# Fitting a minibinder to a putative pre-16S rRNA nuclease

How can a small helical protein grip a surface where oily side chains lie among charged ones? Covering the oily groups is generally favorable, but stripping water from a charge is costly unless it finds a partner. That is the problem posed by this putative pre-16S rRNA nuclease from an Ignavibacteria bacterium.

Target sequence: MGRILGIDFGVKRIGLSLSDPTKTLASPLPTIQNDHKTIEKIINIINQNEVEKIVIGYPVNMNGSKSEICKFVDEFISDLTKKIDIEIIKRDERLTSYIAEQQILESVKSKKKRQDKSLIDQFSARIILQEYLDEIKSNKS

Starting binder, 63 residues: PEFDTPKEMMDYAMMVYLQSDFSDEATQIFQEFQESHQAAVDKGDKEAQQEAFRTYLEEMEAQ

In silico complex, binder last:
Amino acid sequence: MGRILGIDFGVKRIGLSLSDPTKTLASPLPTIQNDHKTIEKIINIINQNEVEKIVIGYPVNMNGSKSEICKFVDEFISDLTKKIDIEIIKRDERLTSYIAEQQILESVKSKKKRQDKSLIDQFSARIILQEYLDEIKSNKS
Amino acid sequence: PEFDTPKEMMDYAMMVYLQSDFSDEATQIFQEFQESHQAAVDKGDKEAQQEAFRTYLEEMEAQ
């Protein structure tokens, strides 16, 4: 019944993705600005799409310590859970496929004219969610 | 290329876009694909999934 929302948290922008109801395909969603309205926008997305679970990237440093972004992600999760009762999974992004794909996306971003990076941000959020969907499907086979 | 699953279609569509010139036209073509393909997947409409994918590839090749 419900869908899974993928989040790639950034200080300036929030990358978003959404699963289909069968939890097989992650599709990118429009990126939103990270500002004082972020929590409200996420809650609206949750309600409009019947989201039952959130998967959010958790970019720990390679030694396992929290990066600066992880601290912001923890704050975001804390603020969000005050208003919703949805399972939130922090996905450790040291997985090799995610790192390699992020390096490719960063290379593309450096070549782009900087006028519209929102689609690339959406791709990052899709990668996070699709890897999660593939993992849970593989574990149940 | 032909694919049976919407995941394969989306994976390939993203790769095609990442190899494009990143023009406003290419970006709009991808966004139109994403919207129509997602709607088709949500409905379980496999023919519409294929049509969205075929249209995307044709439009990207034409520019």
């Amino acid at each position: 019944m419900g869908r899974i929302l993928g989040i790639d948290f950034g200080v300036k922008r929030i990358g978003l993705s959404l699963s289909d109801p069968t939890k097989t395909l992650a599709s990118p969603l429009p990126t939103i600005q990270n500002d004082h309205k972020t929590i409200e926008k996420i809650i609206n997305i949750i309600n409009q799409n019947e989201v039952e679970k959130i998967v959010i990237g958790y970019p720990v440093n390679m030694n396992g310590s929290k990066s600066e972004i992880c601290k912001f992600v923890d704050e975001f999760i804390s603020d969000l859970t005050k208003k919703i009762d949805i399972e939130i999974i922090k996905r450790d992004e040291r997985l090799t496929s995610y790192i390699a794909e992020q390096q490719i996306l960063e290379s593309v971003k450096s070549k782009k004219k900087r006028q519209d990076k929102s689609l690339i941000d959406q791709f990052s959020a899709r990668i996070i969610l699709q890897e999660y969907l593939d993992e849970i499907k593989s574990n149940k086979s | 290329p032909e694919f049976d699953t919407p995941k394969e279609m989306m994976d390939y569509a993203m790769m095609v876009y990442l190899q494009s010139d990143f023009s406003d036209e290419a970006t709009q073509i991808f966004q139109e694909f994403q919207e129509s393909h997602q709607a088709a997947v949500d409905k379980g409409d496999k023919e519409a999934q294929q049509e969205a994918f075929r249209t995307y590839l044709e439009e990207m090749e034409a520019q």

All structures here are computed, so every effect on binding is a prediction, not a measurement. Each round mutates the template, meaning the best binder so far. Residues belong to the binder unless assigned to the target.

## Round 1

Q: M14, in the first helix, packs against target F123 and R126. Would M14E help or hurt the interaction?

A: It is predicted to hurt badly, leaving no reliable binding pose. Although glutamate could pair with arginine, burying its charge against phenylalanine probably costs too much.

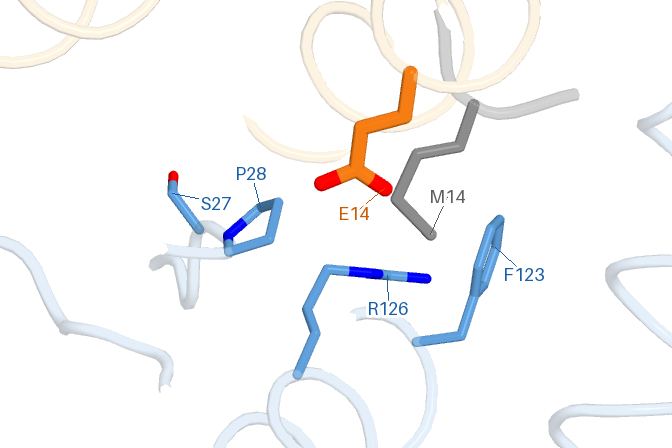
M14E near target F123 and R126, with the old side chain gray, the new one orange and target residues blue. Here and below, any dashes link polar atoms that lie close in one sampled model; the description keeps to bonds found in a majority of the models.

## Round 2

Q: Y17, in the first helix, rests on target L119 and F123. Is Y17L a neutral change?

A: Yes, roughly neutral in the prediction, and the template stays. Leucine keeps both contacts, suggesting that nonpolar bulk matters more here than the ring or hydroxyl.

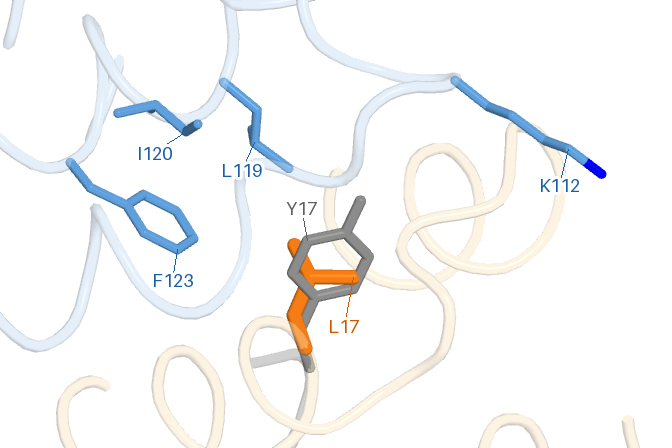
Y17L near target L119 and F123.

## Round 3

Q: Q38, in the second helix, only grazes target L18 and S27. If Q38M were the only difference, would binding remain the same?

A: No, predicted binding increases, and Q38M enters the template. Methionine packs against both residues, probably because its flexible, nonpolar chain fits there better than an amide.

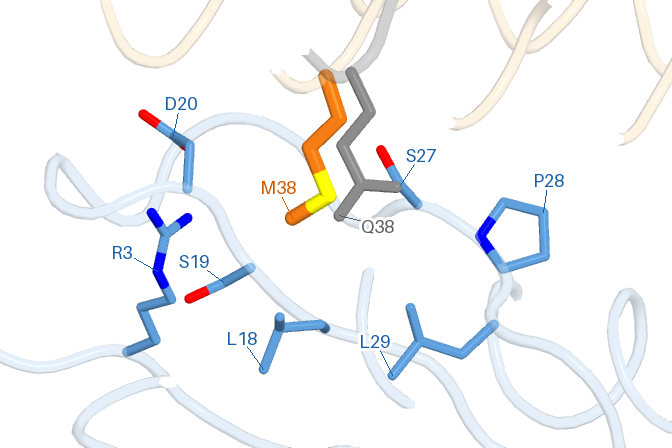
Q38M near target L18 and S27.

## Round 4

Q: Y17 touches target L119 and F123, while V41, in the second helix, touches target D20 and L25. How do Y17F and V41Y together alter recognition?

A: Predicted recognition worsens sharply. F17 keeps its contacts and Y41 adds a hydrogen bond to target D20, but M10 loses target L25. Since position 17 tolerates leucine, crowding at 41 is the likelier, though unproven, cause.

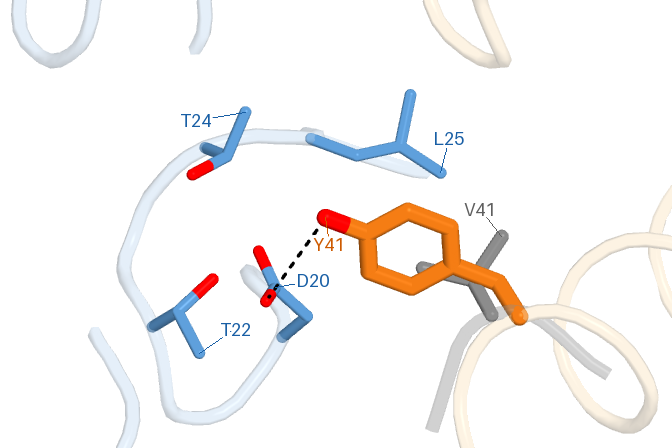
V41Y near target D20 and L25.

## Round 5

Q: K7, in the first helix, touches target Q130 and forms a salt bridge with target D134. Would K7V help or hurt?

A: It is predicted to help, and joins the template. Valine gives up the salt bridge but packs against target T24, L25 and Q130. That compact packing may be worth more than an exposed charge pair.

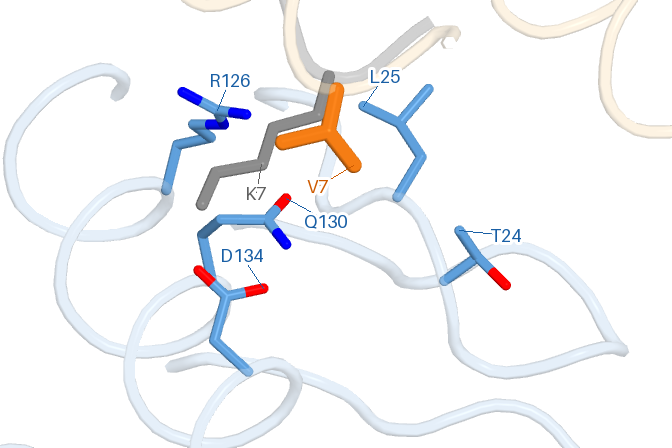
K7V near target T24, L25, Q130 and D134.

## Round 6

Q: P6, early in the first helix, brushes target L25, and M38 now lies against target S19, D20 and S27. Is P6S with M38P neutral?

A: No, the pair is predicted to be highly detrimental, with no convincing pose. Proline inside a helix breaks backbone hydrogen bonding, making M38P the natural suspect, though neither mutation is tested alone.

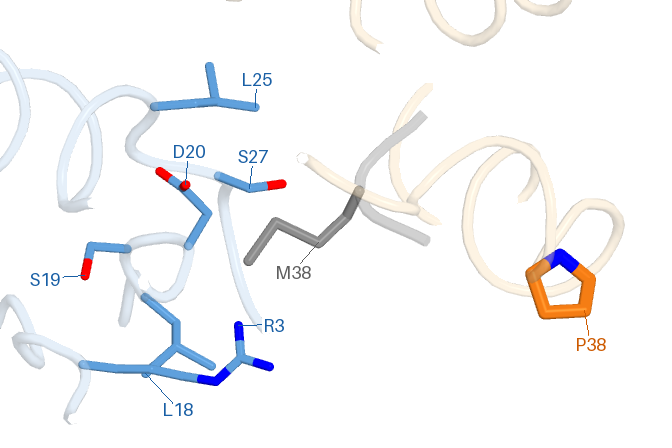
M38P, overlaid on the earlier pose, near target S19, D20 and S27.

## Round 7

Q: D11, in the first helix, forms a salt bridge with target R126. Q34, in the second, skims target S27, P28 and Q122. With D11N and Q34F, would binding remain the same?

A: No, predicted binding falls steeply. F34 packs on target P28, while N11 keeps only a hydrogen bond to target R126. Losing the charge pair could explain this, but the ring may contribute.

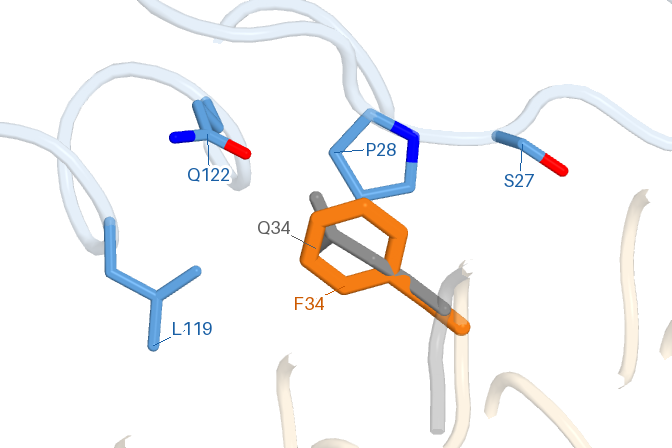
Q34F near target S27, P28 and Q122.

## Round 8

Q: F22, in the loop between the helices, touches target V108 and K112, while M38 touches target S19, D20 and S27. How do F22D and M38Q alter recognition?

A: Modelled recognition worsens. D22 keeps only target K112, and Q38 trades its packing for a hydrogen bond to target S27. M38Q reverses an earlier gain, so F22D need not be responsible.

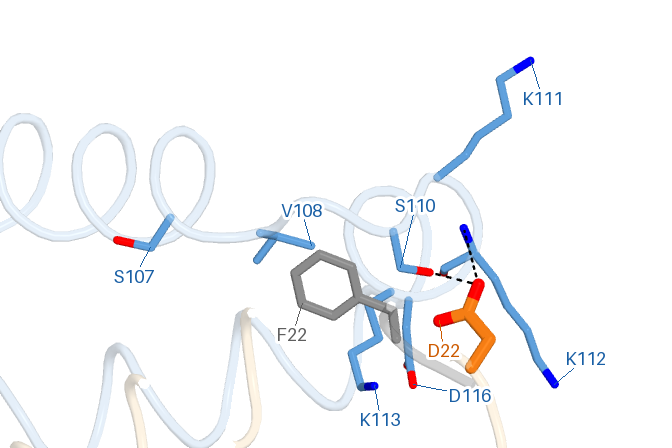
F22D near target V108, K112 and K113.

## Round 9

Q: H37, in the second helix, makes glancing contact with target L25. Would H37W help or hurt?

A: It is expected to hurt severely, and no dependable pose emerges. Tryptophan may be too large for this spot.

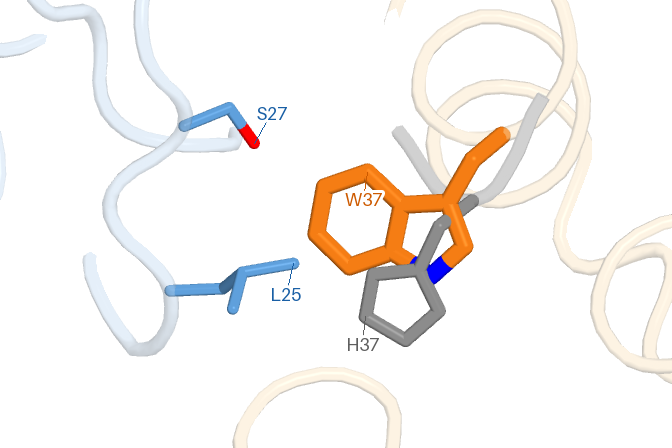
H37W near target L25 and S27.

## Round 10

Q: V7 nestles against target T24, L25 and Q130. Is V7T neutral?

A: No, it is detrimental in the prediction. Threonine hydrogen-bonds to the backbone of target T24 and keeps Q130, but loses the packing on T24 and L25. Its shape resembles valine's, so the position seems to prefer nonpolar contact.

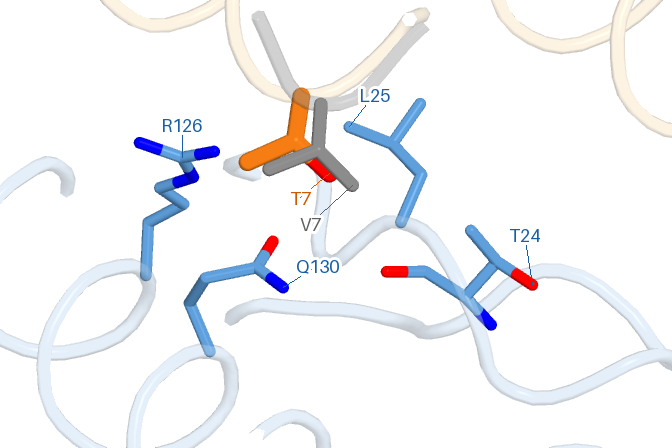
V7T near target T24, L25 and Q130.

## Round 11

Q: V41 sits against target D20 and L25. If V41F were the only difference, would binding remain the same?

A: No, computed binding drops sharply. Phenylalanine keeps both contacts and adds target T24, so the contacts do not explain the loss. Together with round 4, this suggests a ring fits poorly here.

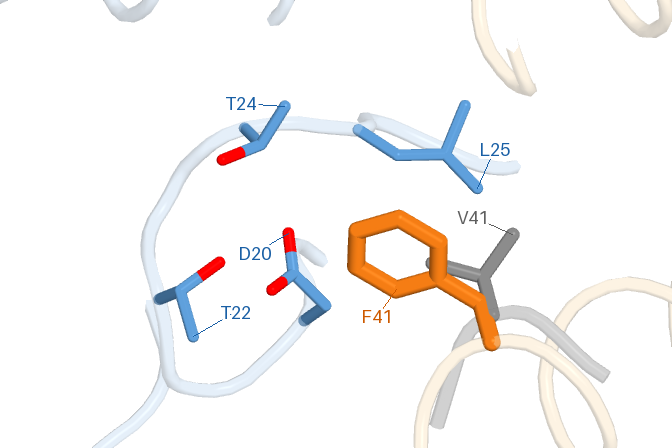
V41F near target D20, T24 and L25.

## Round 12

Q: F30, in the second helix, packs against target P28, L119 and F123. How does F30Y alter recognition?

A: Predicted recognition worsens. Tyrosine retains only target F123, perhaps because its hydroxyl displaces the ring from this nonpolar patch.

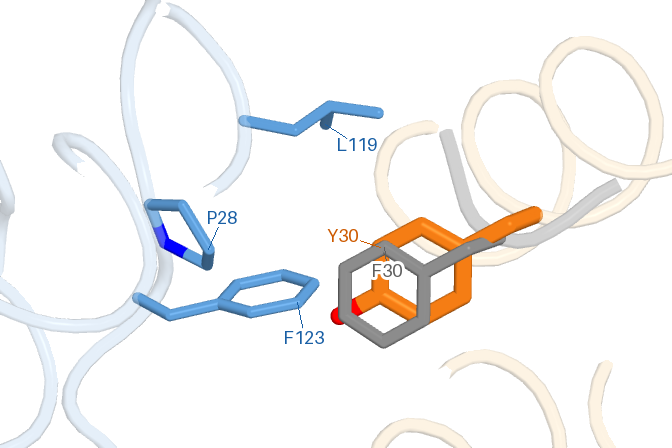
F30Y near target P28, L119 and F123.

## Round 13

Q: With F30 still on target P28, L119 and F123, would F30K help or hurt?

A: It is predicted to hurt greatly, with no trustworthy pose. Lysine removes the ring and probably places a charge among oily groups.

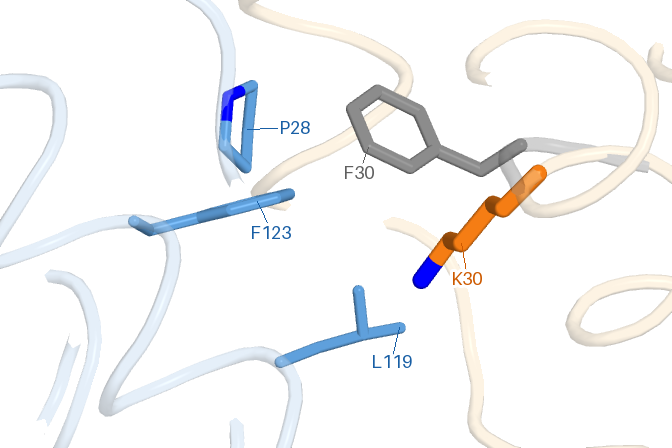
F30K, overlaid on the earlier pose, near target P28, L119 and F123.

## Round 14

Q: D24, in the second helix, has no lasting contact with the target. Is D24Q neutral?

A: Yes, essentially neutral in the model, and it is not kept. Glutamine makes no steady contact either, so this position probably contributes little.

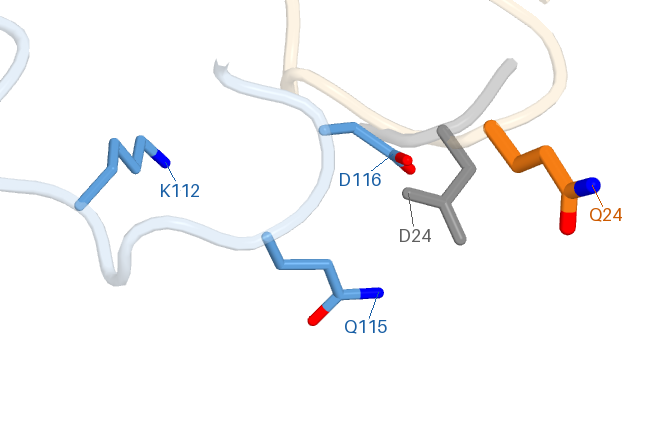
D24Q near target K112, Q115 and D116.

## Round 15

Q: F22 touches target V108 and K112, while K43, in the second helix, has no steady partner. With F22D and K43A, would binding remain the same?

A: No, predicted binding increases, and both enter the template. D22 forms a salt bridge with target K112 and touches K113, while A43 remains out of contact. The backbone of Y17 also gains a hydrogen bond to target K113. An acid plausibly suits these lysines, but F22D accompanied a loss in round 8 and is never tested alone, so the credit stays with the pair.

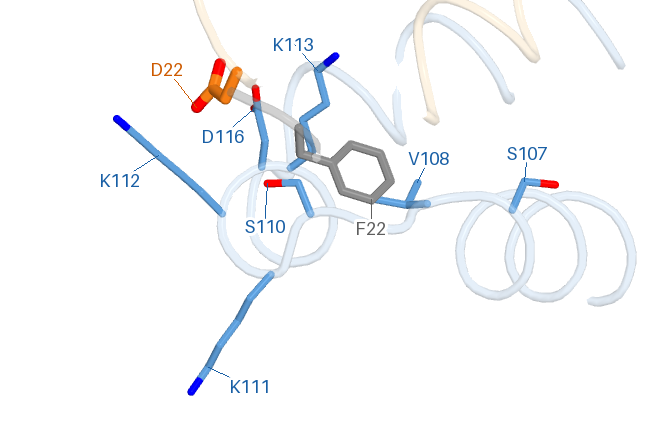
F22D near target V108, K112 and K113.

## Round 16

Q: In this template, F30 packs only on target F123. How does F30M alter recognition?

A: Computed recognition worsens. Methionine still reaches target F123, while neighboring contacts shift and Q34 loses its hydrogen bond to target S27. Considering all three replacements, the position seems to favor a flat, wholly nonpolar ring.

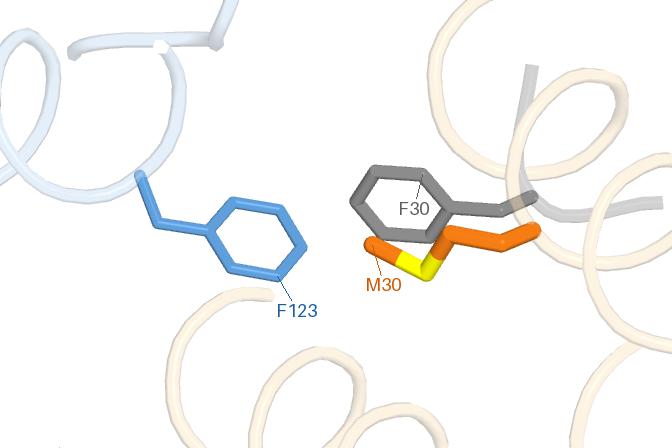
F30M near target F123.

## Round 17

Q: D11 still forms its salt bridge with target R126. Would D11Q help or hurt?

A: It is predicted to hurt badly. Glutamine hardly reaches the arginine. As with asparagine in round 7, a neutral amide seems a poor substitute for the negative charge.

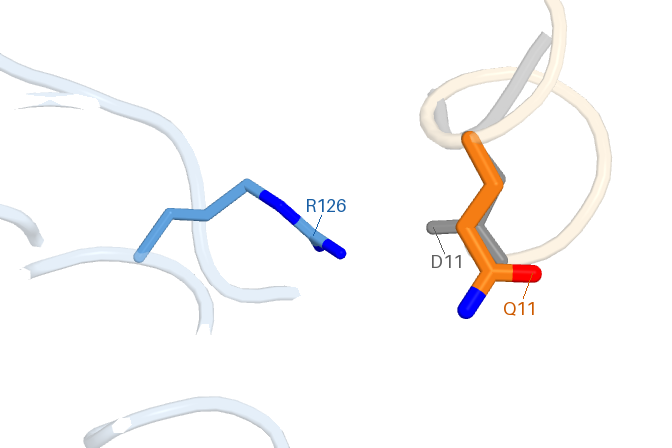
D11Q near target R126.

## Round 18

Q: Q34 now hydrogen-bonds to target S27 and the backbone of target P28, while V41 packs on target D20. Is Q34F with V41A neutral?

A: No, the modelled effect is strongly detrimental. F34 loses both hydrogen bonds, and A41 scarcely reaches the target. Either loss could matter.

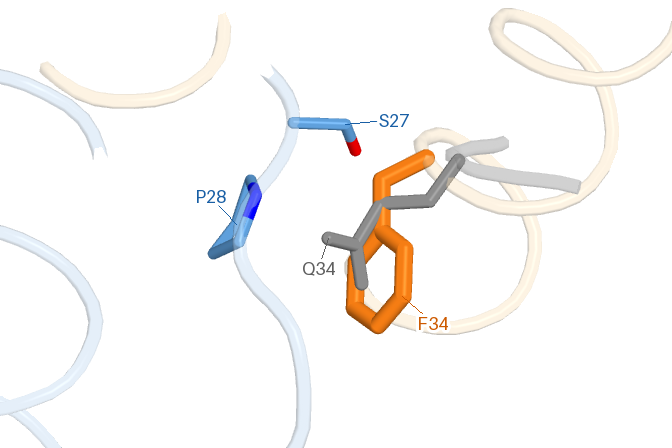
Q34F near target S27 and P28.

## Round 19

Q: T27, in the second helix, now lacks steady contact, while Q34 bonds to target S27 and P28. With T27N and Q34F, would binding remain the same?

A: No, predicted binding decreases greatly. N27 finds no steady partner, and F34 merely brushes target P28. Every pairing with Q34F fares poorly, which implicates it without isolating it.

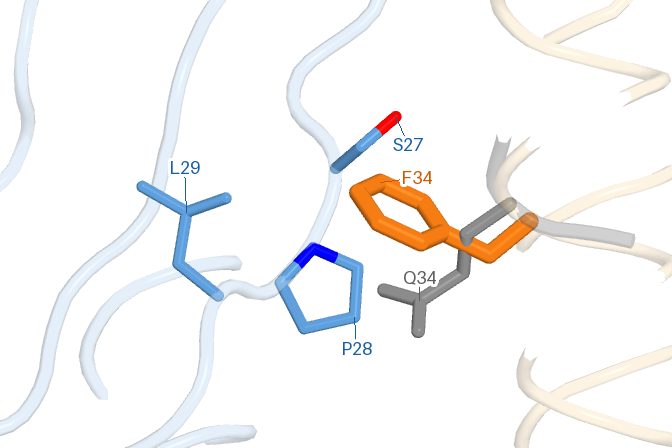
Q34F near target S27, P28 and L29.

## What the target wants

The best design comes from round 15 and carries K7V, F22D, Q38M and K43A. It has a confidently modelled interface and is predicted to bind far better than the start.

Final binder: PEFDTPVEMMDYAMMVYLQSDDSDEATQIFQEFQESHMAAVDAGDKEAQQEAFRTYLEEMEAQ

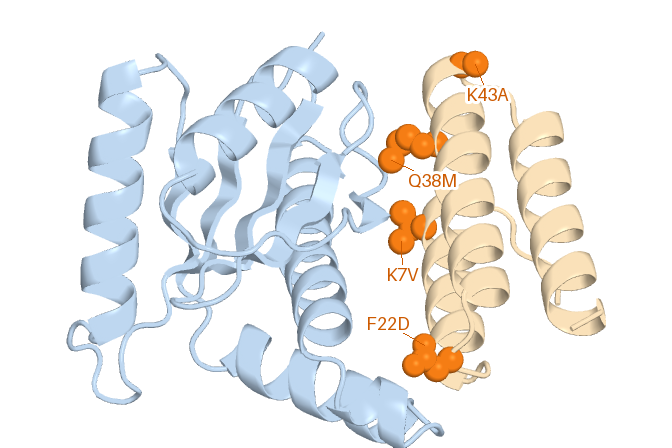
The final complex, with the target pale blue, the binder pale orange and side chains changed from the start as orange spheres.

The predictions favor a nonpolar core around target L119 and F123, built from M14, Y17, L18 and F30. Position 17 accepts leucine, whereas 30 does best as phenylalanine. Near target L25, they favor valine at 7 and methionine at 38, alongside M10 and a compact V41.

Around that core, they favor polar groups with specific partners, most clearly D11 against target R126. The final model also pairs Q34 with target S27 and P28, D22 with target K112, and D42 with target R3, though their individual worth is untested.

The predictions argue against charges at 14 or 30, neutral amides at 11, tryptophan at 37 and aromatic rings at 41. Proline at 38 and phenylalanine at 34 are also suspect. An extra contact or hydrogen bond does not by itself improve predicted binding.